User: The target is a YcfA family protein.

Target sequence: MVTRDFSGFEIAKVLANSGNFDWVRTTGDHAILKWSAPPDHDTDDRTVSVPLHDRVPTGTLRSIGDDAGMNDFDEFCQWLDHNR

Starting minibinder: RVLPEDELREIVGDLLAIAVYVGDDDDANTLNEILVNGALGDVITLDEAVRYARSAADRLDELARRRPSKKQPMYRRMARRVRRRLRAAA

Co-folded model of the target and the binder:
């Protein structure tokens, strides 16, 4: 069983530091993070909006993982937990 | 002097991102709580925000000098934006 209980701060911090996302802007209470695909890679850039609340609902957490390019939700949660 | 809440909120949001990158987890957590709770004037004064912003901008410039190089333009843009907002608020 993997935890799904994360704050928005934890998610944004892991994406910025471990996920190599750039924290390009904070707007309202959301962090806007962008991952730029390598020039030789056949993939699109990714942009993720993370609400900076104390507890992010599971549906929102799933959407963040999808937008970040994480194919498996449980693996995304394990990765967040190991790097927070 | 009192800043409009929306301008102070944007400054705090920029400081939060900076604190995350410089690895100041205590300040990052505090700034995040201030941003989310919305009681900016009750928890942080303008003078405290200015001190945080100047210190954070200086640390971003130092990070930009040291590395990693591909994030250097981002660190410099963040520091410049924070300093600009504080000048406009003064």
């Amino acid at each position: 069983m993997v935890t799904r209980d994360f704050s928005g701060f934890e998610i944004a911090k892991v994406l910025a530091n471990s996920g190599n996302f750039d924290w390009v802007r904070t707007t309202g209470d959301h962090a806007i993070l962008k991952w730029s695909a390598p020039p030789d890679h056949d993939t699109d850039d990714r942009t993720v909006s993370v609400p900076l609340h104390d507890r992010v609902p599971t549906g929102t957490l799933r959407s963040i993982g999808d937008d970040a390019g994480m194919n498996d939700f449980d693996e995304f949660c394990q990765w967040l937990d190991h790097n927070r | 002097r009192v800043l409009p809440e929306d301008e102070l909120r944007e400054i705090v949001g920029d400081l939060l991102a900076i604190a995350v990158y410089v690895g100041d987890d205590d300040d990052a957590n505090t700034l995040n709580e201030i941003l989310v709770n919305g009681a900016l004037g009750d928890v942080i004064t303008l003078d405290e925000a200015v001190r945080y912003a100047r210190s954070a901008a200086d640390r971003l410039d130092e990070l930009a000098r040291r590395r990693p190089s591909k994030k250097q333009p981002m660190y410099r843009r963040m520091a410049r934006r924070v300093r600009r907002r504080l000048r406009a608020a003064a």

Reply: All structures and changes in binding described here are predictions, not measurements.

User: What does L16I/A28M/K70R do to the binder?

Reply: Binder L16 in helix 1 rests against target F9 and W23, A28 in helix 2 meets target F9, and loop residue K70 grazes target N20. The variant is predicted to bind far worse than the parent sequence, with no reliable bound arrangement. Branching at 16 or bulk at 28 may spoil the fit around the aromatic rings, but neither edit is isolated.

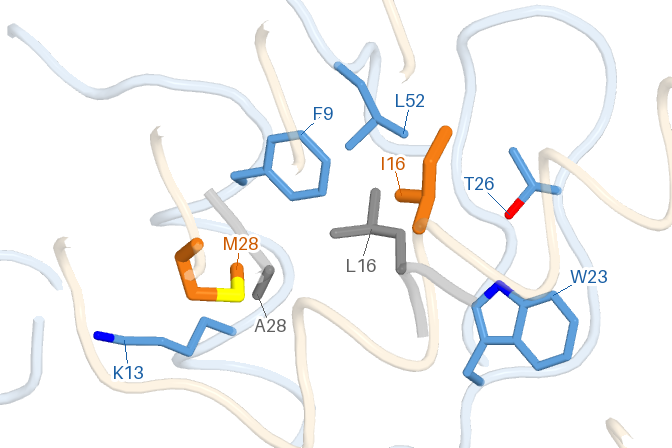
L16I and A28M near target F9 and W23, with old side chains gray, new ones orange and target residues blue. Each close-up shows one of several predicted models, with close polar atoms joined by dashes; the text follows the consensus of the predictions, so the two can differ.

User: And E10Y/N32H/M78I?

Reply: Binder N32 in helix 2 lies against target F9, while E10 in helix 1 and M78 in helix 4 have no persistent target contact. The modelled interface deteriorates sharply, leaving the binder's placement uncertain. Histidine may fit poorly beside target F9, though the other edits could contribute.

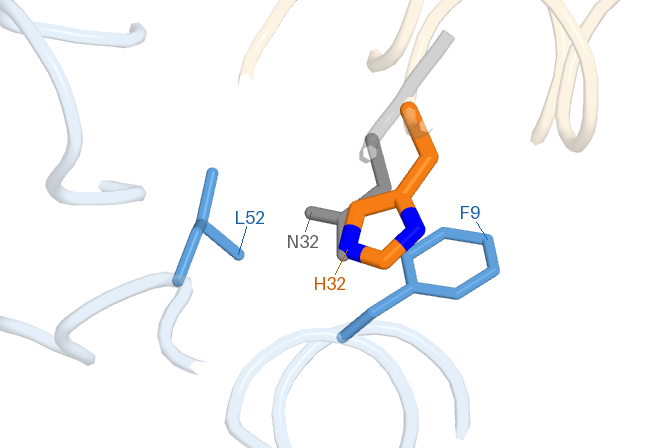
N32H beside target F9 and L52.

User: How does V20Y/V36Q/K70H fare?

Reply: Binder V20 in helix 1 touches target K13 and W23, V36 in helix 2 meets target L52, and K70 skims target N20. This combination is computed to be strongly unfavorable, and no dependable complex emerges. Exchanging two compact, nonpolar valines for larger, more polar residues plausibly disrupts packing.

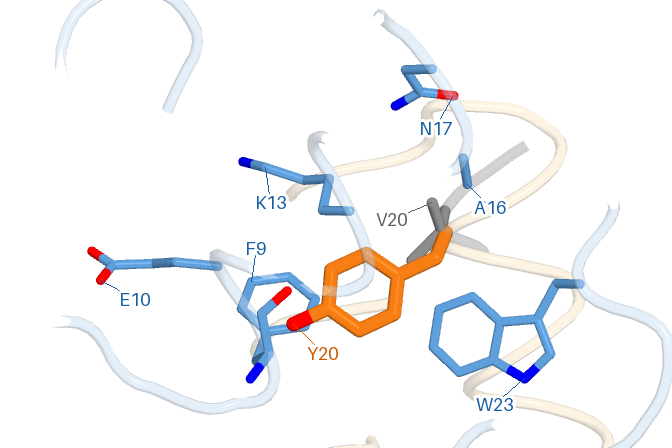
V20Y, overlaid on the parent sequence's pose, near target K13, A16 and W23.

User: What about A17S/L35R/R81I?

Reply: Binder A17 in helix 1 sits against target W23. L35 in helix 2 brushes target T26, G28 and L52, and R81 in helix 4 brushes target V24 and R25. The variant underperforms badly in silico and cannot be placed with confidence. Adding a hydroxyl and a charge at formerly nonpolar positions may be costly.

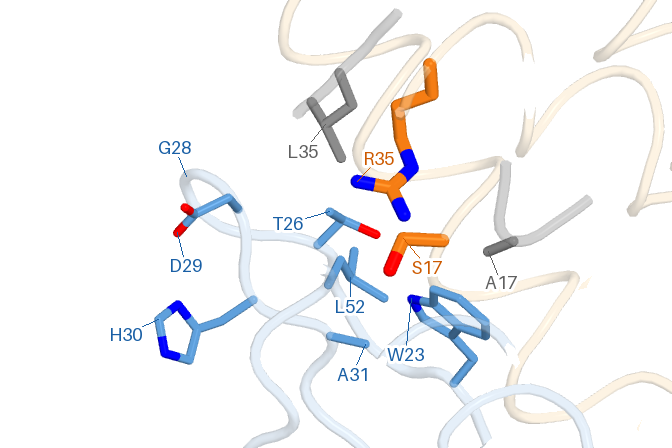
L35R and A17S, overlaid on the parent sequence's pose, with target W23, T26 and L52.

User: What happens with A17L alone?

Reply: The binder's alanine offers just a methyl group to target W23. Leucine is predicted to weaken binding greatly, and the complex has no trustworthy geometry. Since both residues are nonpolar, lack of room beside the indole ring is a reasonable inference.

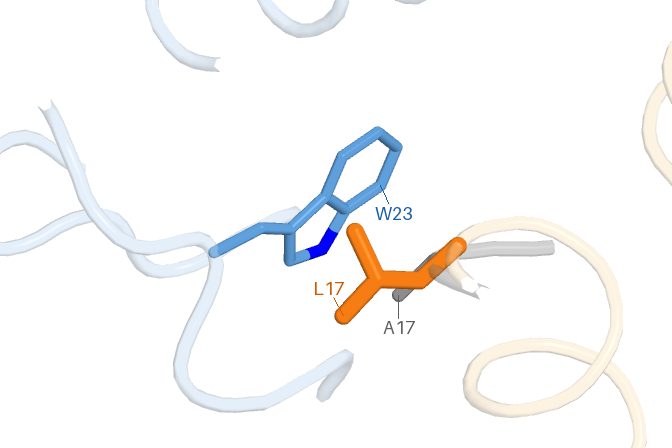
A17L next to target W23.

User: And S55T?

Reply: Binder S55 is in helix 3 and has no lasting contact with the target. Predicted binding is essentially unchanged, so the parent sequence stays. Threonine also stays clear of the target, which probably explains why its extra methyl matters little.

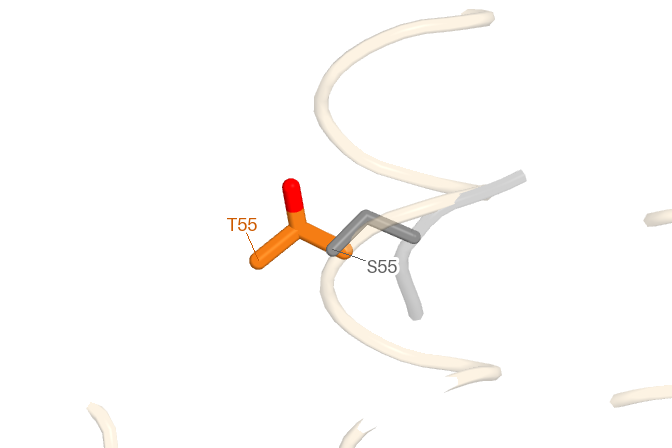
S55T, with no target residue close enough to draw.

User: What does E10H do?

Reply: Binder E10 has no steady partner on the target. This variant is predicted to bind better and becomes the parent sequence. H10 only grazes target T26, but binder K71 gains a salt bridge to target D22, and binder Y75 a hydrogen bond to the target W23 backbone. Binder Y21 loses its packing against target A16 and its hydrogen bonds to the target backbone at F21 and W23. The benefit may be indirect, through a shift toward helix 4 contacts.

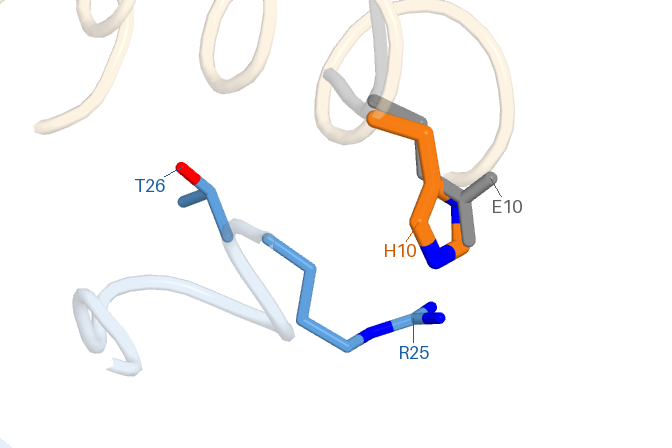
Binder E10H near target R25 and T26.

User: How about R9A/N32L/K71E?

Reply: Binder R9 in helix 1 leans on target G28, and N32 on target F9. K71 in helix 4 pairs with target D22 and hydrogen-bonds to the target backbone at A16 and F21. The edits are computed to be highly unfavorable, with no convincing bound structure. Glutamate at 71 could repel target D22, although its effect is not separated from the others.

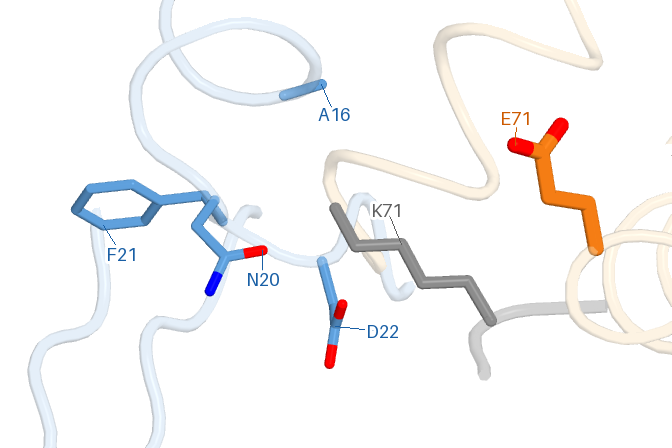
K71E, overlaid on the parent sequence's pose, near target A16, F21 and D22.

User: What is predicted for N29D?

Reply: Binder N29 in helix 2 makes only glancing contact with target F9. Predicted binding is much weaker. Aspartate keeps that faint touch, so the contacts do not explain the result, though a negative charge near the nonpolar ring might be costly.

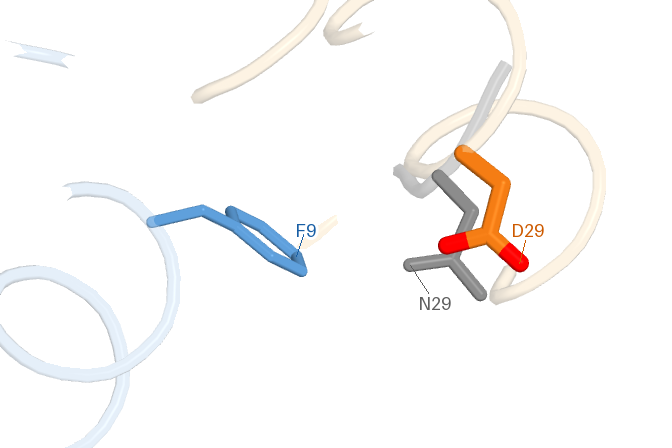
N29D beside target F9.

User: And A17W/Y75L/M78I?

Reply: Binder A17 meets target W23, Y75 in helix 4 hydrogen-bonds to that residue's backbone, and M78 lightly touches target W23 and V24. In silico, this variant falls far below the parent sequence and finds no reliable placement. Crowding by tryptophan would agree with A17L, but the other edits may share responsibility.

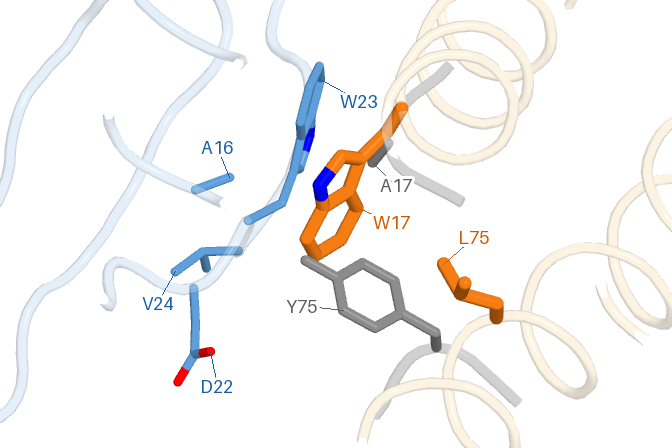
A17W and Y75L around target D22, W23 and V24.

User: What does A17S do by itself?

Reply: Binder A17 presses its methyl against target W23. The modelled interface deteriorates greatly. Serine still contacts that tryptophan, but binder R9 leaves target G28, and binder Y75 loses its bond to the target W23 backbone. A hydroxyl may be poorly accommodated here, so small size alone seems insufficient.

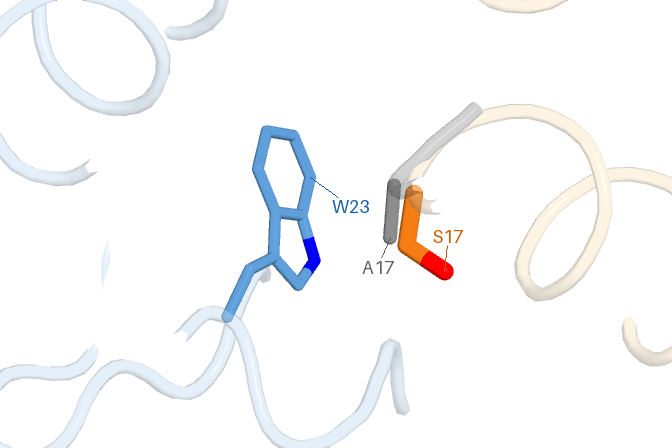
A17S next to target W23.

User: How does T30V/K71R/Y75H compare?

Reply: Binder T30 in helix 2 has no regular target contact. K71 engages target D22 and the backbone of target A16 and F21, while Y75 bonds to the target W23 backbone. The variant is predicted to bind worse. V30 and R71 make no lasting contact, H75 just brushes target W23, and binder M74 loses its packing on target D22. Keeping a positive charge at 71 apparently does not suffice in this combination.

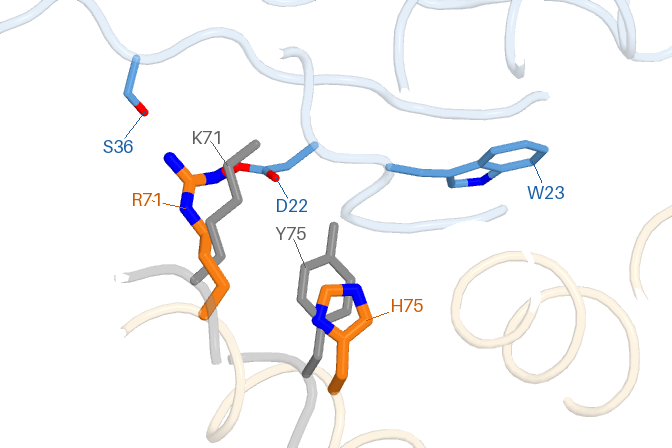
K71R and Y75H near target D22 and W23, with the old binder overlaid on the new pose.

User: What about H10E/L46R/M74L?

Reply: Binder H10 grazes target T26, L46 in helix 3 has no steady target partner, and M74 in helix 4 rests on target D22 and V24. The variant outperforms the parent sequence by a wide margin in silico and takes its place.

The restored E10 lies against target T27 and G28 and hydrogen-bonds to the latter's backbone. L74 keeps methionine's partners, and R46 has none. Binder D14 gains several hydrogen bonds with target T26, while binder R9, V20 and V36 lose packing on target G28, W23 and L52, respectively. The starting design had E10 without these contacts, so leucine at 74 may help reseat the binder, though an indirect effect of R46 cannot be excluded.

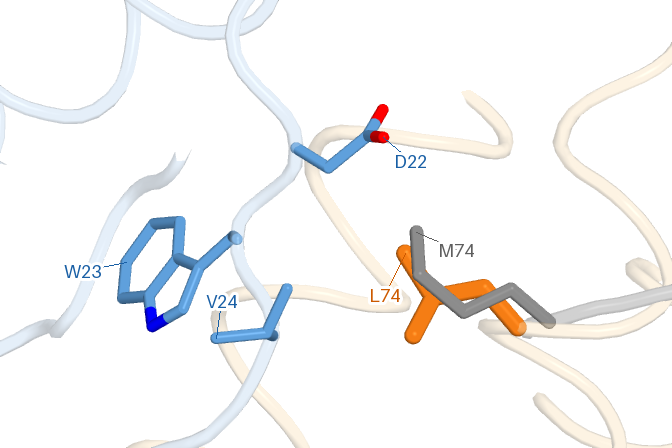
M74L beside target D22, W23 and V24.

User: How does A17S behave in this parent sequence?

Reply: Binder A17 still sits against target W23. The edit is predicted to weaken binding severely, and no bound arrangement is dependable. Together with the earlier substitutions, this suggests a tight, nonpolar site suited to a methyl group.

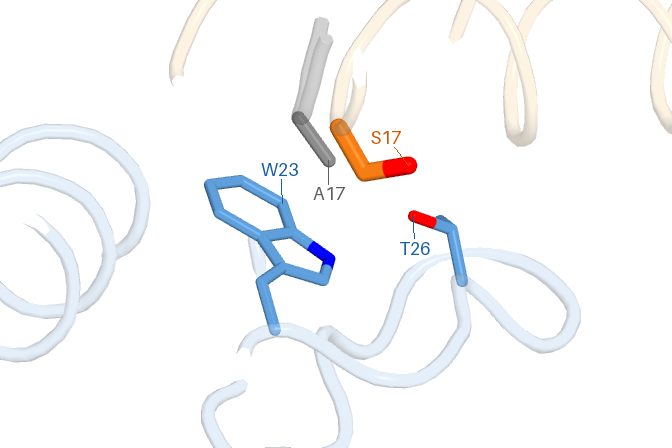
A17S near target W23 and T26.

User: And Y75L alone?

Reply: Binder Y75 hydrogen-bonds to the target W23 backbone. The edit is computed to be roughly neutral and is not carried forward. Leucine makes no persistent contact, binder K71 loses its bond to the target F21 backbone, and binder M78 leaves target V24. However, binder Y21 regains its packing on target A16 and its bonds to the target backbone at F21 and W23, which may compensate.

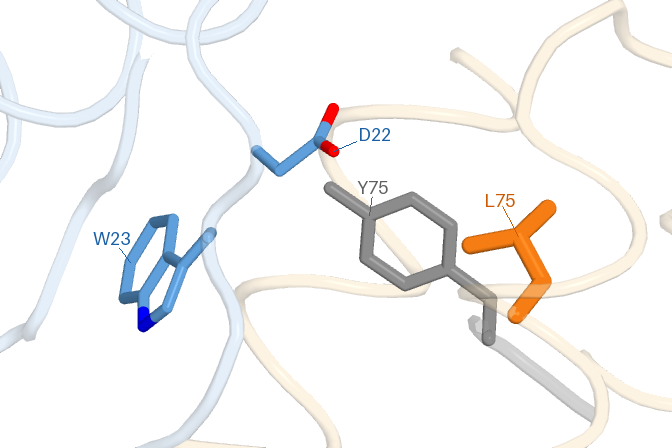
Y75L near target D22 and W23.

User: What does K71N do?

Reply: Binder K71 lies along target D22, forms a salt bridge with it and hydrogen-bonds to the target F21 backbone. With asparagine, the binder is predicted to bind far worse, and its position becomes uncertain. The shorter, neutral side chain probably lacks both the reach and the charge this site favors.

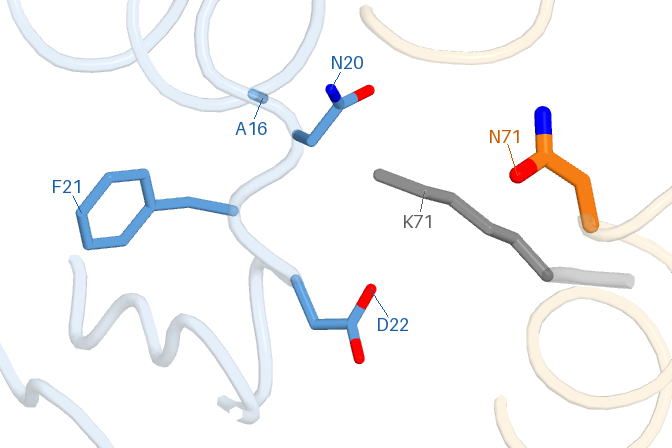
K71N near target N20, F21 and D22.

User: And E10D?

Reply: Binder E10 rests against target T27 and G28 and bonds to the latter's backbone. Shortening it is computed to be very unfavorable. Aspartate keeps the hydrogen bond but loses the packing. Binder D14 loses its backbone bond to target T26, and binder Y75 and M78 lose their contacts with target W23 and V24, although binder Y21 recovers its earlier ones. With charge unchanged, glutamate's extra methylene likely supplies useful reach.

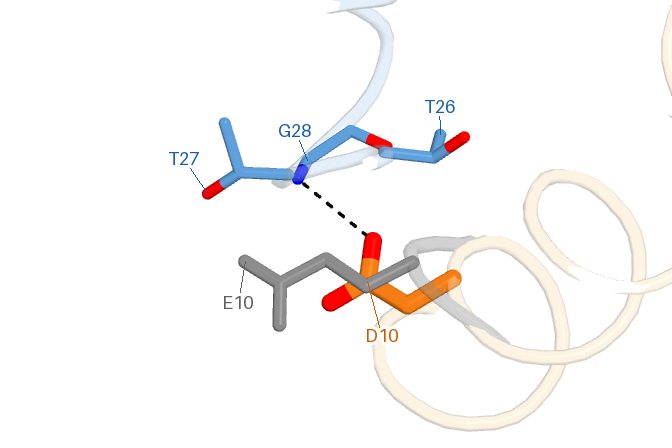
Binder E10D beside target T26, T27 and G28.

User: Which design comes out best overall, and what does this target want?

Reply: The best is the H10E/L46R/M74L variant, predicted to bind far better than the start, with a confidently modelled interface. Because position 10 returns to glutamate, its net edits are L46R/M74L.

Final sequence: RVLPEDELREIVGDLLAIAVYVGDDDDANTLNEILVNGALGDVITRDEAVRYARSAADRLDELARRRPSKKQPLYRRMARRVRRRLRAAA

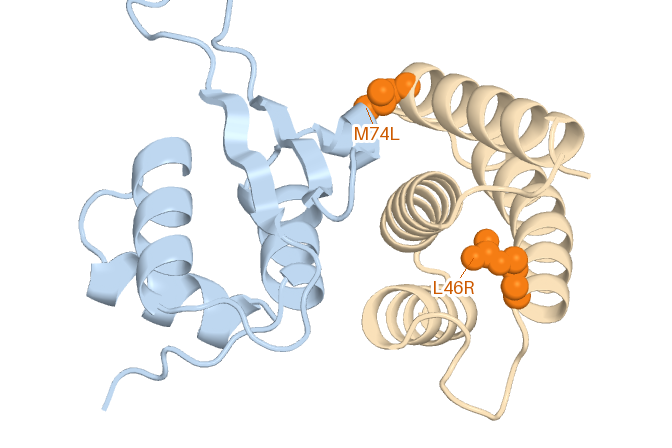
The whole final complex, with the target pale blue, the binder pale orange and side chains that differ from the start as orange spheres.

The predictions favor close packing around target F9 and W23: binder L16 against both, A28 and N32 against the phenylalanine, and the small, nonpolar A17 against the tryptophan. Binder V20, L35 and V36 extend this surface to target K13, L52 and D54, though of these positions only 17 is tested alone.

Along target T26 to G28, they favor glutamate's reach at binder 10, supported by hydrogen bonds from binder G13 and D14. In helix 4, they favor lysine at 71 for target D22, with nonpolar L74 and M78 against target V24. Binder Y75's hydrogen bond appears dispensable when binder Y21 engages the target backbone instead.

The predictions argue against bulk or a hydroxyl at binder 17, aspartate at 10 or 29, and a short, neutral side chain at 71.